The target is TsgA13, a putative ABC transporter glucose-binding protein from Haloferax volcanii. The site spans helices, strands and loops, mixing acidic and hydrophobic side chains.

Target sequence: TGGDTGDTDDTEASETTASEGTTSGTTTGDVETTDGGGPSEGETVNAAWVYISEIGDLGWSWAHDQARQAVDEQYDWLETEYTEAVAPSDSERVFEQYAQGDVDVIFGTTFGYQDPMYAVAEDYPDTVFEHATGYRTRENMGRYMGRIYEPRYLAGQATGMVTENNTIGYVAAFPIPEVVRSINAMALGARSVNPEATFKVRWVNAWFDPPTAREAANALIDEGCDVIAQEQDSPAAVRAASDAGVWTSGYNAPMGQFGGENYLISPIWDWTEFYGPTLESLHEGSWEADAFWGGMETGVPMLDEWGPNVSQEVKDQVAATEEQILNDELDVWAGSAFEGESDEFLFQEMSSFVEGVEGEVPS

Starting nanobody: EVQLVESGGGLVQPGGSLRLSCAASGFTFRSYRMYWVRQAPGKGLEWVSEISTGGSLTKYPDSVKGRFTISRDNAKNTLYLQMNSLRPEDTAVYYCARGSTYWQYGSGTFDYRGQGTLVTVSS

The two are predicted to dock like this:
Amino acid sequence: TGGDTGDTDDTEASETTASEGTTSGTTTGDVETTDGGGPSEGETVNAAWVYISEIGDLGWSWAHDQARQAVDEQYDWLETEYTEAVAPSDSERVFEQYAQGDVDVIFGTTFGYQDPMYAVAEDYPDTVFEHATGYRTRENMGRYMGRIYEPRYLAGQATGMVTENNTIGYVAAFPIPEVVRSINAMALGARSVNPEATFKVRWVNAWFDPPTAREAANALIDEGCDVIAQEQDSPAAVRAASDAGVWTSGYNAPMGQFGGENYLISPIWDWTEFYGPTLESLHEGSWEADAFWGGMETGVPMLDEWGPNVSQEVKDQVAATEEQILNDELDVWAGSAFEGESDEFLFQEMSSFVEGVEGEVPS
Amino acid sequence: EVQLVESGGGLVQPGGSLRLSCAASGFTFRSYRMYWVRQAPGKGLEWVSEISTGGSLTKYPDSVKGRFTISRDNAKNTLYLQMNSLRPEDTAVYYCARGSTYWQYGSGTFDYRGQGTLVTVSS
Repeated sequence: TGGDTGDTDDTEASETTASEGTTSGTTTGDVETTDGGGPSEGETVNAAWVYISEIGDLGWSWAHDQARQAVDEQYDWLETEYTEAVAPSDSERVFEQYAQGDVDVIFGTTFGYQDPMYAVAEDYPDTVFEHATGYRTRENMGRYMGRIYEPRYLAGQATGMVTENNTIGYVAAFPIPEVVRSINAMALGARSVNPEATFKVRWVNAWFDPPTAREAANALIDEGCDVIAQEQDSPAAVRAASDAGVWTSGYNAPMGQFGGENYLISPIWDWTEFYGPTLESLHEGSWEADAFWGGMETGVPMLDEWGPNVSQEVKDQVAATEEQILNDELDVWAGSAFEGESDEFLFQEMSSFVEGVEGEVPS
Repeated sequence: EVQLVESGGGLVQPGGSLRLSCAASGFTFRSYRMYWVRQAPGKGLEWVSEISTGGSLTKYPDSVKGRFTISRDNAKNTLYLQMNSLRPEDTAVYYCARGSTYWQYGSGTFDYRGQGTLVTVSS
């Protein structure tokens, strides 16, 4: 995913003010802008998105752009634009060009944009900046990310319930805390319902490399994995599992069309649940910089639709556990080596596997 | 099987209020955009409101904007419509309808609707 290089979490004192800046209390139809007082009724908000990859990747950038399209359609006072395939080294120039123009808010959607955006935000205090996956804020720069490990845990339960070989393959991107956290959460979920479940991990060392992801999935299947999960910015591993008649769980975007009859369910993103309220707050003039870190209760990290052959027993188990997560009654990490760790640790420092995941995280 | 059951309709005077409810079952409610639509006597279906899967985005036609409020409770699988400042022209059978998933924003279509609940606004 686009926020994937070295996940960061700013858990310092700035977190004590974060929740009010992400307020969901905005009302539909109010018209205000940031930093200049409230807009009059009918005043336009101009918003720009900057993406690390092309919006057709069916992964991280795609998920953000689906939400841009949704808010663009939703709000008659909103105009949106975007620039795709912006390398971090080019991003300062792109942010600066937007800030010099008519843009009221700039969304930077990948970790590598941190330093460039932070610098530009200092120079353009009247422009609002929001940084996905970042760890720093300014009075005019917020950050946002979701606890995808919550729906990963739930998808994990499904994998644990359907595996017959007790061996689940995971096609992973990079051995960084974000990915390790997702693998661990999925394994804990699977083992919560099937203590015999084990995970085999293959590292693609890329977020997007469909041929390599397909090869990794096939290798895992050849090793006896009868369920394939993945963390890639493409559906290649899901399609490989489907072609082989193996259960599969995707990531980022709904992937039922690629997994067909062997599809389980995927952890996915619905960024509309962040962008909607954020843009309304800008329109109303109530926006404040915040460190959004939302779980499933926000609707941002979620699960898509069940595959056609998933049993009611699996659905019921996952629904019951989801209810616990939504009611703050389940700690995903309970009973693991990471029980009691801070959000900062979970975000930035997790570098080892939980029980049930074979091998060690590469250094 | 998909089921949508509306309730809360009734007879109300102009200027009054009603709150409609729709109990959903047989599908993963939180994964679907939802609609209220209505049908006045002798007329076709009219779109009344739309709400996103998490509830953060809502949409209304001018005829009801500012008077009607759609909401949802995903934990209870229930959709709501709060109707205020009701007018005689709001008289209709109101239907709860299931839309597409969130990845089909803007489609404007729905695939299931309930049996409806009658709202009559008369002096």

Numbering is sequential along each chain, not by an antibody scheme. All structures and outcomes are computed, with no experimental confirmation. Each mutant is compared with the parent, the best nanobody so far.

## Mutant 1

The starting nanobody has no reliable pose, so its contacts are unknown. How do asparagine in place of Leu57 (CDR2), histidine in place of Tyr102 and aspartate in place of Trp103 (both CDR3) look for binding?

Prediction: Poor; modelled binding deteriorates. No dependable pose emerges to explain why.

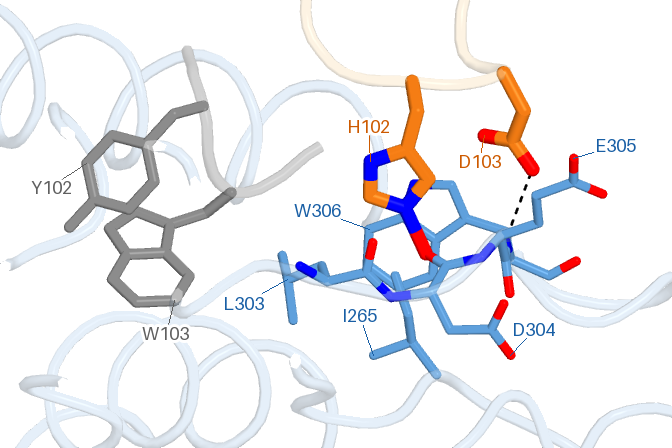
Mutations to His102 and Asp103 near target Leu303 to Trp306, with old side chains gray, new ones orange and target residues blue. Only one of the repeated predictions is pictured each time, with dashes for its possible hydrogen bonds; only those that persist from model to model count as bonds in the text.

## Mutant 2

Does lysine in place of Arg33 (CDR1), with tyrosine in place of Trp103 and tryptophan in place of Tyr105 (CDR3), tend to improve or spoil binding?

Prediction: It tends to spoil predicted binding. Placement remains uncertain, and so does the cause.

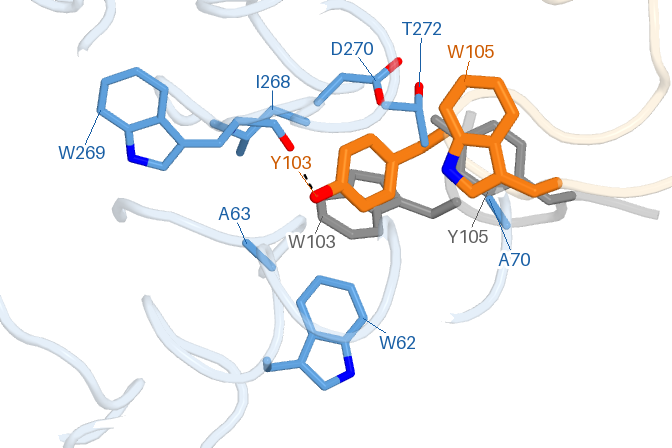
Mutations to Tyr103 and Trp105, with target Trp62, Ala70 and Asp270.

## Mutant 3

How does proline in place of CDR3's Thr101, again with Tyr103 and Trp105, fare against the parent?

Prediction: It fares about equally, still without a trustworthy pose.

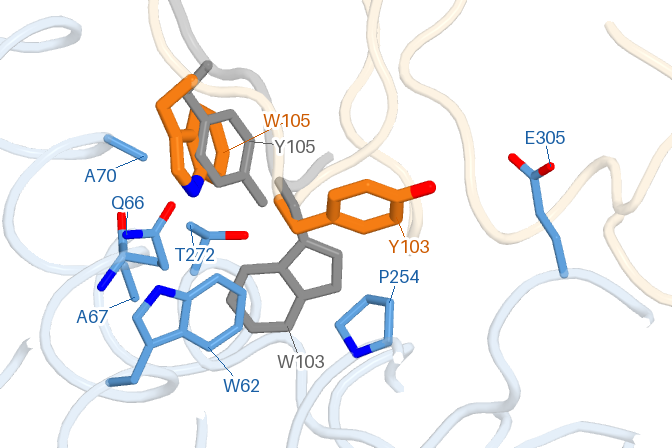
Mutations to Tyr103 and Trp105, with target Trp62, Gln66 and Ala70.

## Mutant 4

How does proline in place of Gln104, between the same Tyr103 and Trp105, look?

Prediction: Unremarkable, with computed binding essentially unchanged and no contacts reliable enough to interpret.

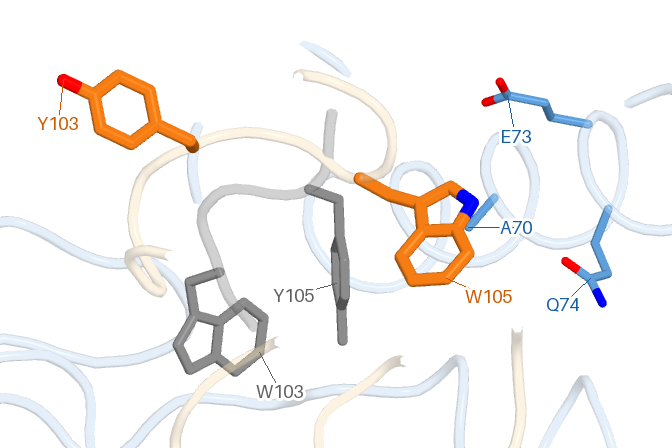
Mutations to Tyr103 and Trp105, with target Ala70, Glu73 and Gln74.

## Mutant 5

Does glutamate in place of framework Lys65, together with Tyr103 and Trp105, improve or spoil binding?

Prediction: It greatly improves expected binding, and this mutant becomes the parent. In a now credible pose, Tyr103 rests against target Trp62 and Gln66. Trp105 lies along target Ala70, Glu73 and Gln74, hydrogen bonding to the last. Broad rings plausibly suit this helical surface, yet the same pair brings no gain in mutants 2 to 4. Glu65 has no persistent contact, so the contacts do not explain why this combination succeeds.

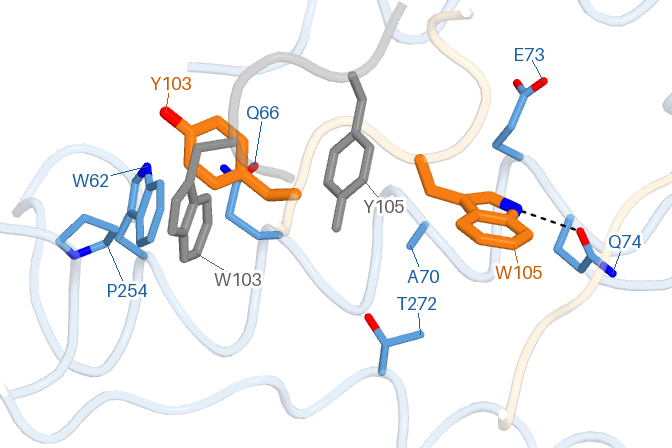
Mutations to Tyr103 and Trp105, with target Trp62, Gln66, Ala70 and Gln74.

## Mutant 6

Binder Tyr102 sits against target Trp62, Pro254, Ile268, Asp270 and Met302, while binder Pro61 (framework) and Arg98 (CDR3) make no lasting contact. How does a mutant with alanine in place of Pro61, lysine in place of Arg98 and tryptophan in place of Tyr102 fare?

Prediction: About equally, so the parent stays. The pose shifts, and Trp102 keeps those neighbours and adds target Gln66, suggesting room for either ring. Ala61 and Lys98 remain unengaged.

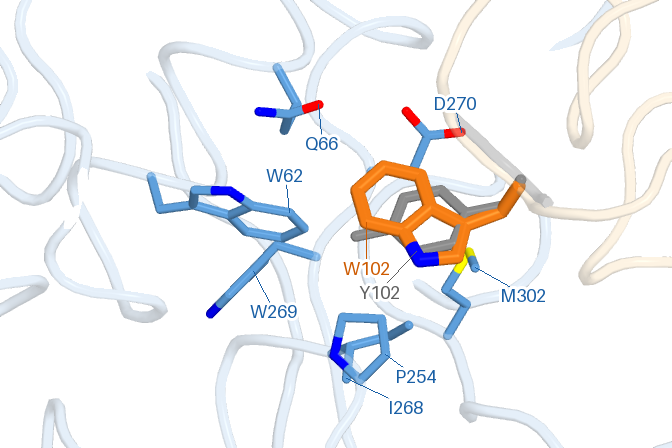
Mutation to Trp102, with target Trp62, Gln66, Ile268 and Met302.

## Mutant 7

Neither Pro61 nor CDR3's Ser107 holds a target contact. How do alanine in place of Pro61 and glutamate in place of Ser107 look?

Prediction: Very poor; modelled binding deteriorates sharply and the pose becomes unreliable. Ala61 is tolerated in mutant 6, so suspicion falls on Glu107, whose charge this acidic target may repel.

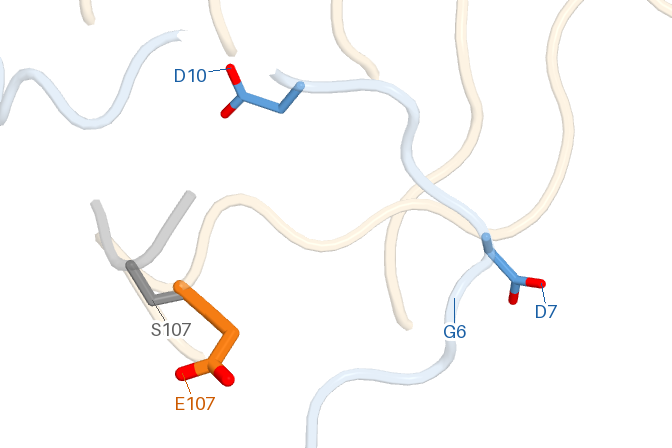
Mutation to Glu107, with target Gly6, Asp7 and Asp10.

## Mutant 8

Thr28 in CDR1 grazes target Trp306, and Ser52 in CDR2 hydrogen bonds to target Glu273. Do isoleucine in place of Thr28 and asparagine in place of Ser52 improve or spoil binding?

Prediction: They greatly improve predicted binding and are carried forward. Ile28 packs against target Glu305 and Trp306, its backbone hydrogen bonding to Glu305, while Asn52 bonds to target Thr272 and Glu273. The nanobody shifts, giving up the contact of Arg30 with target Glu322 and the backbone bond of Thr53 to target Glu273. Added hydrophobic surface and a longer polar reach could each contribute.

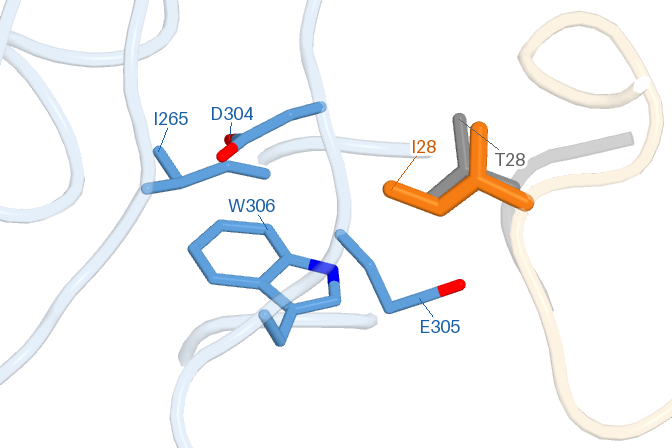
Mutation to Ile28, with target Glu305 and Trp306.

## Mutant 9

In CDR1, Phe27 brushes target Glu305 and Ser31 hydrogen bonds to the backbone of target Leu303. Tyr102 keeps its packing and now bonds to the backbone of target Trp269. How do asparagine in place of Phe27, isoleucine in place of Ser31 and threonine in place of Tyr102 fare?

Prediction: Far worse, with no dependable pose. Losing the serine hydroxyl or either aromatic ring could be responsible.

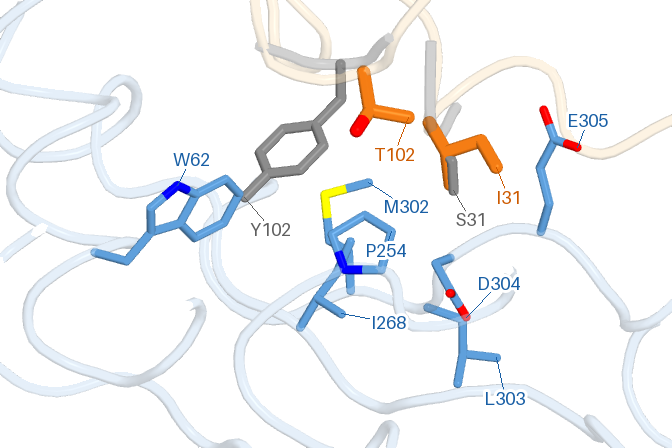
Mutations to Thr102 and Ile31, with target Trp62, Ile268, Met302 and Leu303.

## Mutant 10

Ile28 engages target Glu305 and Trp306, Asn52 bonds to target Thr272 and Glu273, and Pro61 has no stable partner. How do threonine in place of Ile28, serine in place of Asn52 and alanine in place of Pro61 look?

Prediction: Very poor; computed binding falls steeply. The pose moves, Thr28 only skims target Trp306 and Glu322, Ser52 bonds to Glu273 alone, and Tyr103 leaves target Gln66. Undoing mutant 8 probably accounts for the loss.

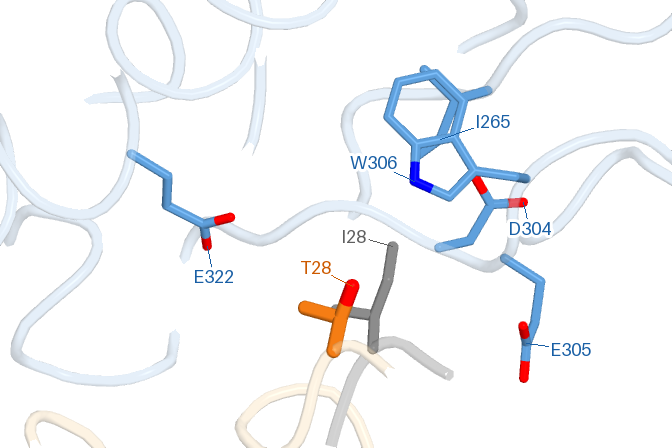
Mutation to Thr28, with target Glu305, Trp306 and Glu322.

## Mutant 11

Ser31, Asn52 and Tyr102 hydrogen bond to the target as above. Do threonine in place of Ser31, serine in place of Asn52 and tryptophan in place of Tyr102 improve or spoil binding?

Prediction: They badly spoil expected binding. Thr31 loses the bond to target Leu303 and merely brushes that stretch, while the bonds to target Thr272 and Trp269 also go. The shifted pose brings Arg30 to target Met296 but takes Tyr103 off target Trp62. Threonine's extra methyl may fit poorly, though it is not tested alone.

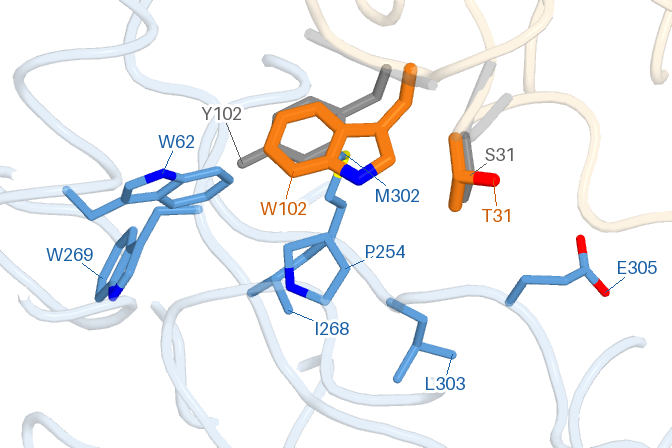
Mutations to Trp102 and Thr31, with target Trp269, Met302 and Leu303.

## Mutant 12

Tyr102 packs among target Trp62, Pro254, Ile268, Asp270 and Met302 and bonds to the Trp269 backbone. How does tryptophan in place of Tyr102 fare alone?

Prediction: About equally, and it is not kept. In an adjusted pose, Trp102 gains target Gln66 but loses Ile268 and the Trp269 bond. That bond seems dispensable, which points to positions 31 and 52 for the loss in mutant 11.

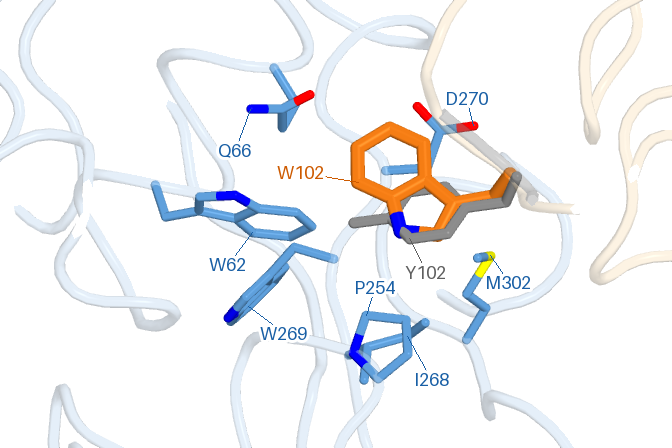
Mutation to Trp102, with target Gln66, Ile268 and Trp269.

## Mutant 13

Gly99 in CDR3 has no regular target contact, and Tyr102 sits as before. How do serine in place of Gly99 and tryptophan in place of Tyr102 look?

Prediction: Mildly promising: modelled binding improves slightly, making this the parent. The pose shifts, and Trp102 lies against target Pro254, Ile268, Met302, Asp304 and Glu305. Comparison with mutant 12 credits Ser99, which has no steady contact itself and may act through loop shape.

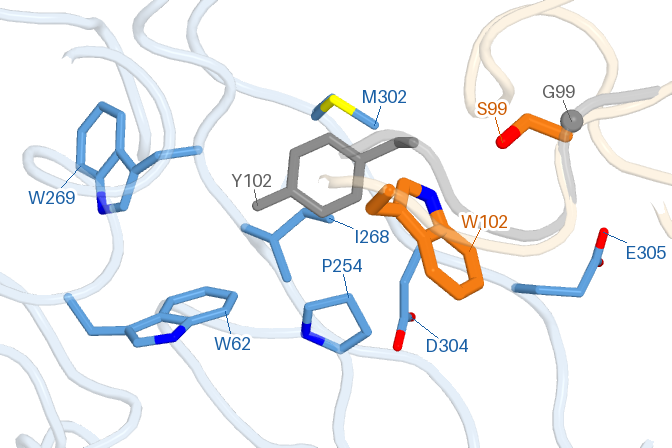
Mutations to Trp102 and Ser99, with target Ile268, Met302, Asp304 and Glu305.

## Mutant 14

Asn52 bonds to target Thr272 and Glu273, while Gln104 has no lasting partner. Do serine in place of Asn52 and asparagine in place of Gln104 improve or spoil binding?

Prediction: They seem to do neither in the model, and the parent stays. Ser52 keeps only the Glu273 bond, and Asn104 grazes target Gln66. The backbone of binder Thr53 replaces that of Gly55 in bonding to Glu273, perhaps compensating. This tolerance hints that positions 28 and 31 matter more than 52 in the earlier large changes.

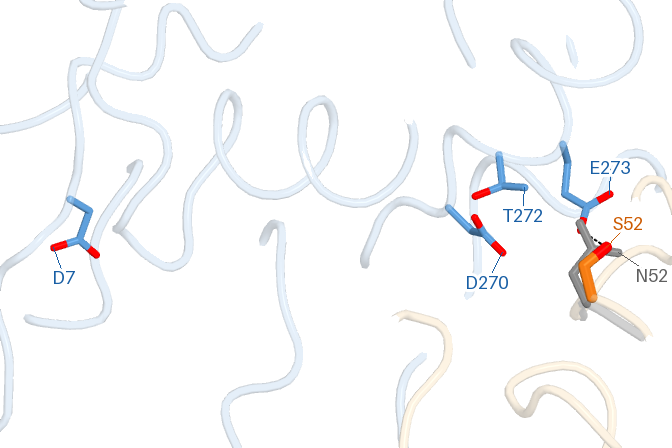
Mutation to Ser52, with target Thr272 and Glu273.

## Mutant 15

Ser99, Gln104 and Tyr112 in CDR3 all lack consistent target contacts. How do glycine in place of Ser99, asparagine in place of Gln104 and serine in place of Tyr112 fare?

Prediction: Worse. The pose moves, Asn104 hydrogen bonds to target Asp9, Ser112 brushes target Glu15, and the framework meets the same N-terminal stretch. These added contacts do not explain the loss; an altered loop shape might.

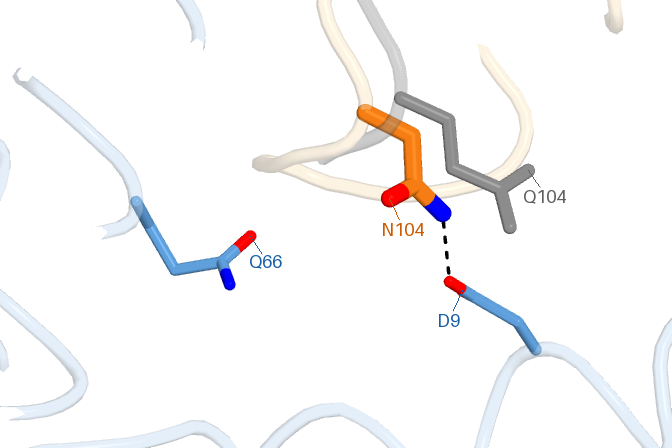
Mutation to Asn104, with target Asp9 and Gln66.

## What the target favors

The best design is mutant 13, predicted to bind far better than the start. It carries Ile28, Asn52, Glu65, Ser99, Trp102, Tyr103 and Trp105.

Final sequence: EVQLVESGGGLVQPGGSLRLSCAASGFIFRSYRMYWVRQAPGKGLEWVSEINTGGSLTKYPDSVEGRFTISRDNAKNTLYLQMNSLRPEDTAVYYCARSSTWYQWGSGTFDYRGQGTLVTVSS

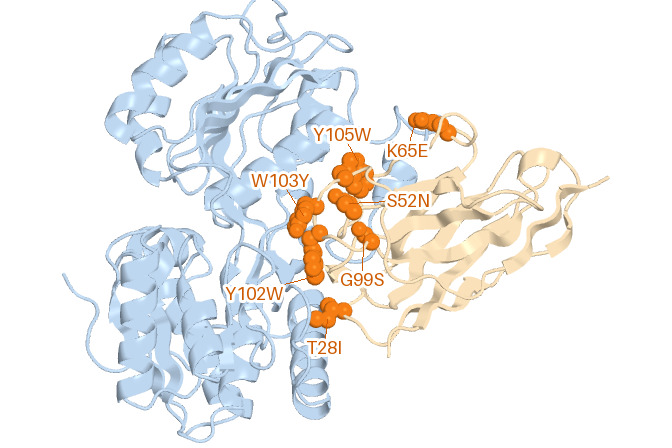
The final complex, with the target pale blue, the nanobody pale orange and mutated side chains as orange spheres.

In CDR3, the predictions favor aromatic rings: tyrosine or tryptophan at 102 beside target Pro254 and Met302, Tyr103 against target Trp62 and Gln66, and Trp105 along target Ala70, Glu73 and Gln74. The last two bring a gain only in the combination with Glu65, and Ser99 adds a little alongside Trp102.

In CDR1, they favor hydrophobic Ile28 against target Glu305 and Trp306, and a small hydroxyl at 31 for the target's Leu303 backbone, with Arg30 forming a salt bridge to target Glu322. CDR2 supplies hydrogen bond donors around target Glu273, through asparagine or serine at 52 and the Gly54 to Ser56 backbone.

The predictions discourage threonine at 28 and, on the evidence of combined mutations, branched residues at 31, a small side chain at 102 and an acid at 107.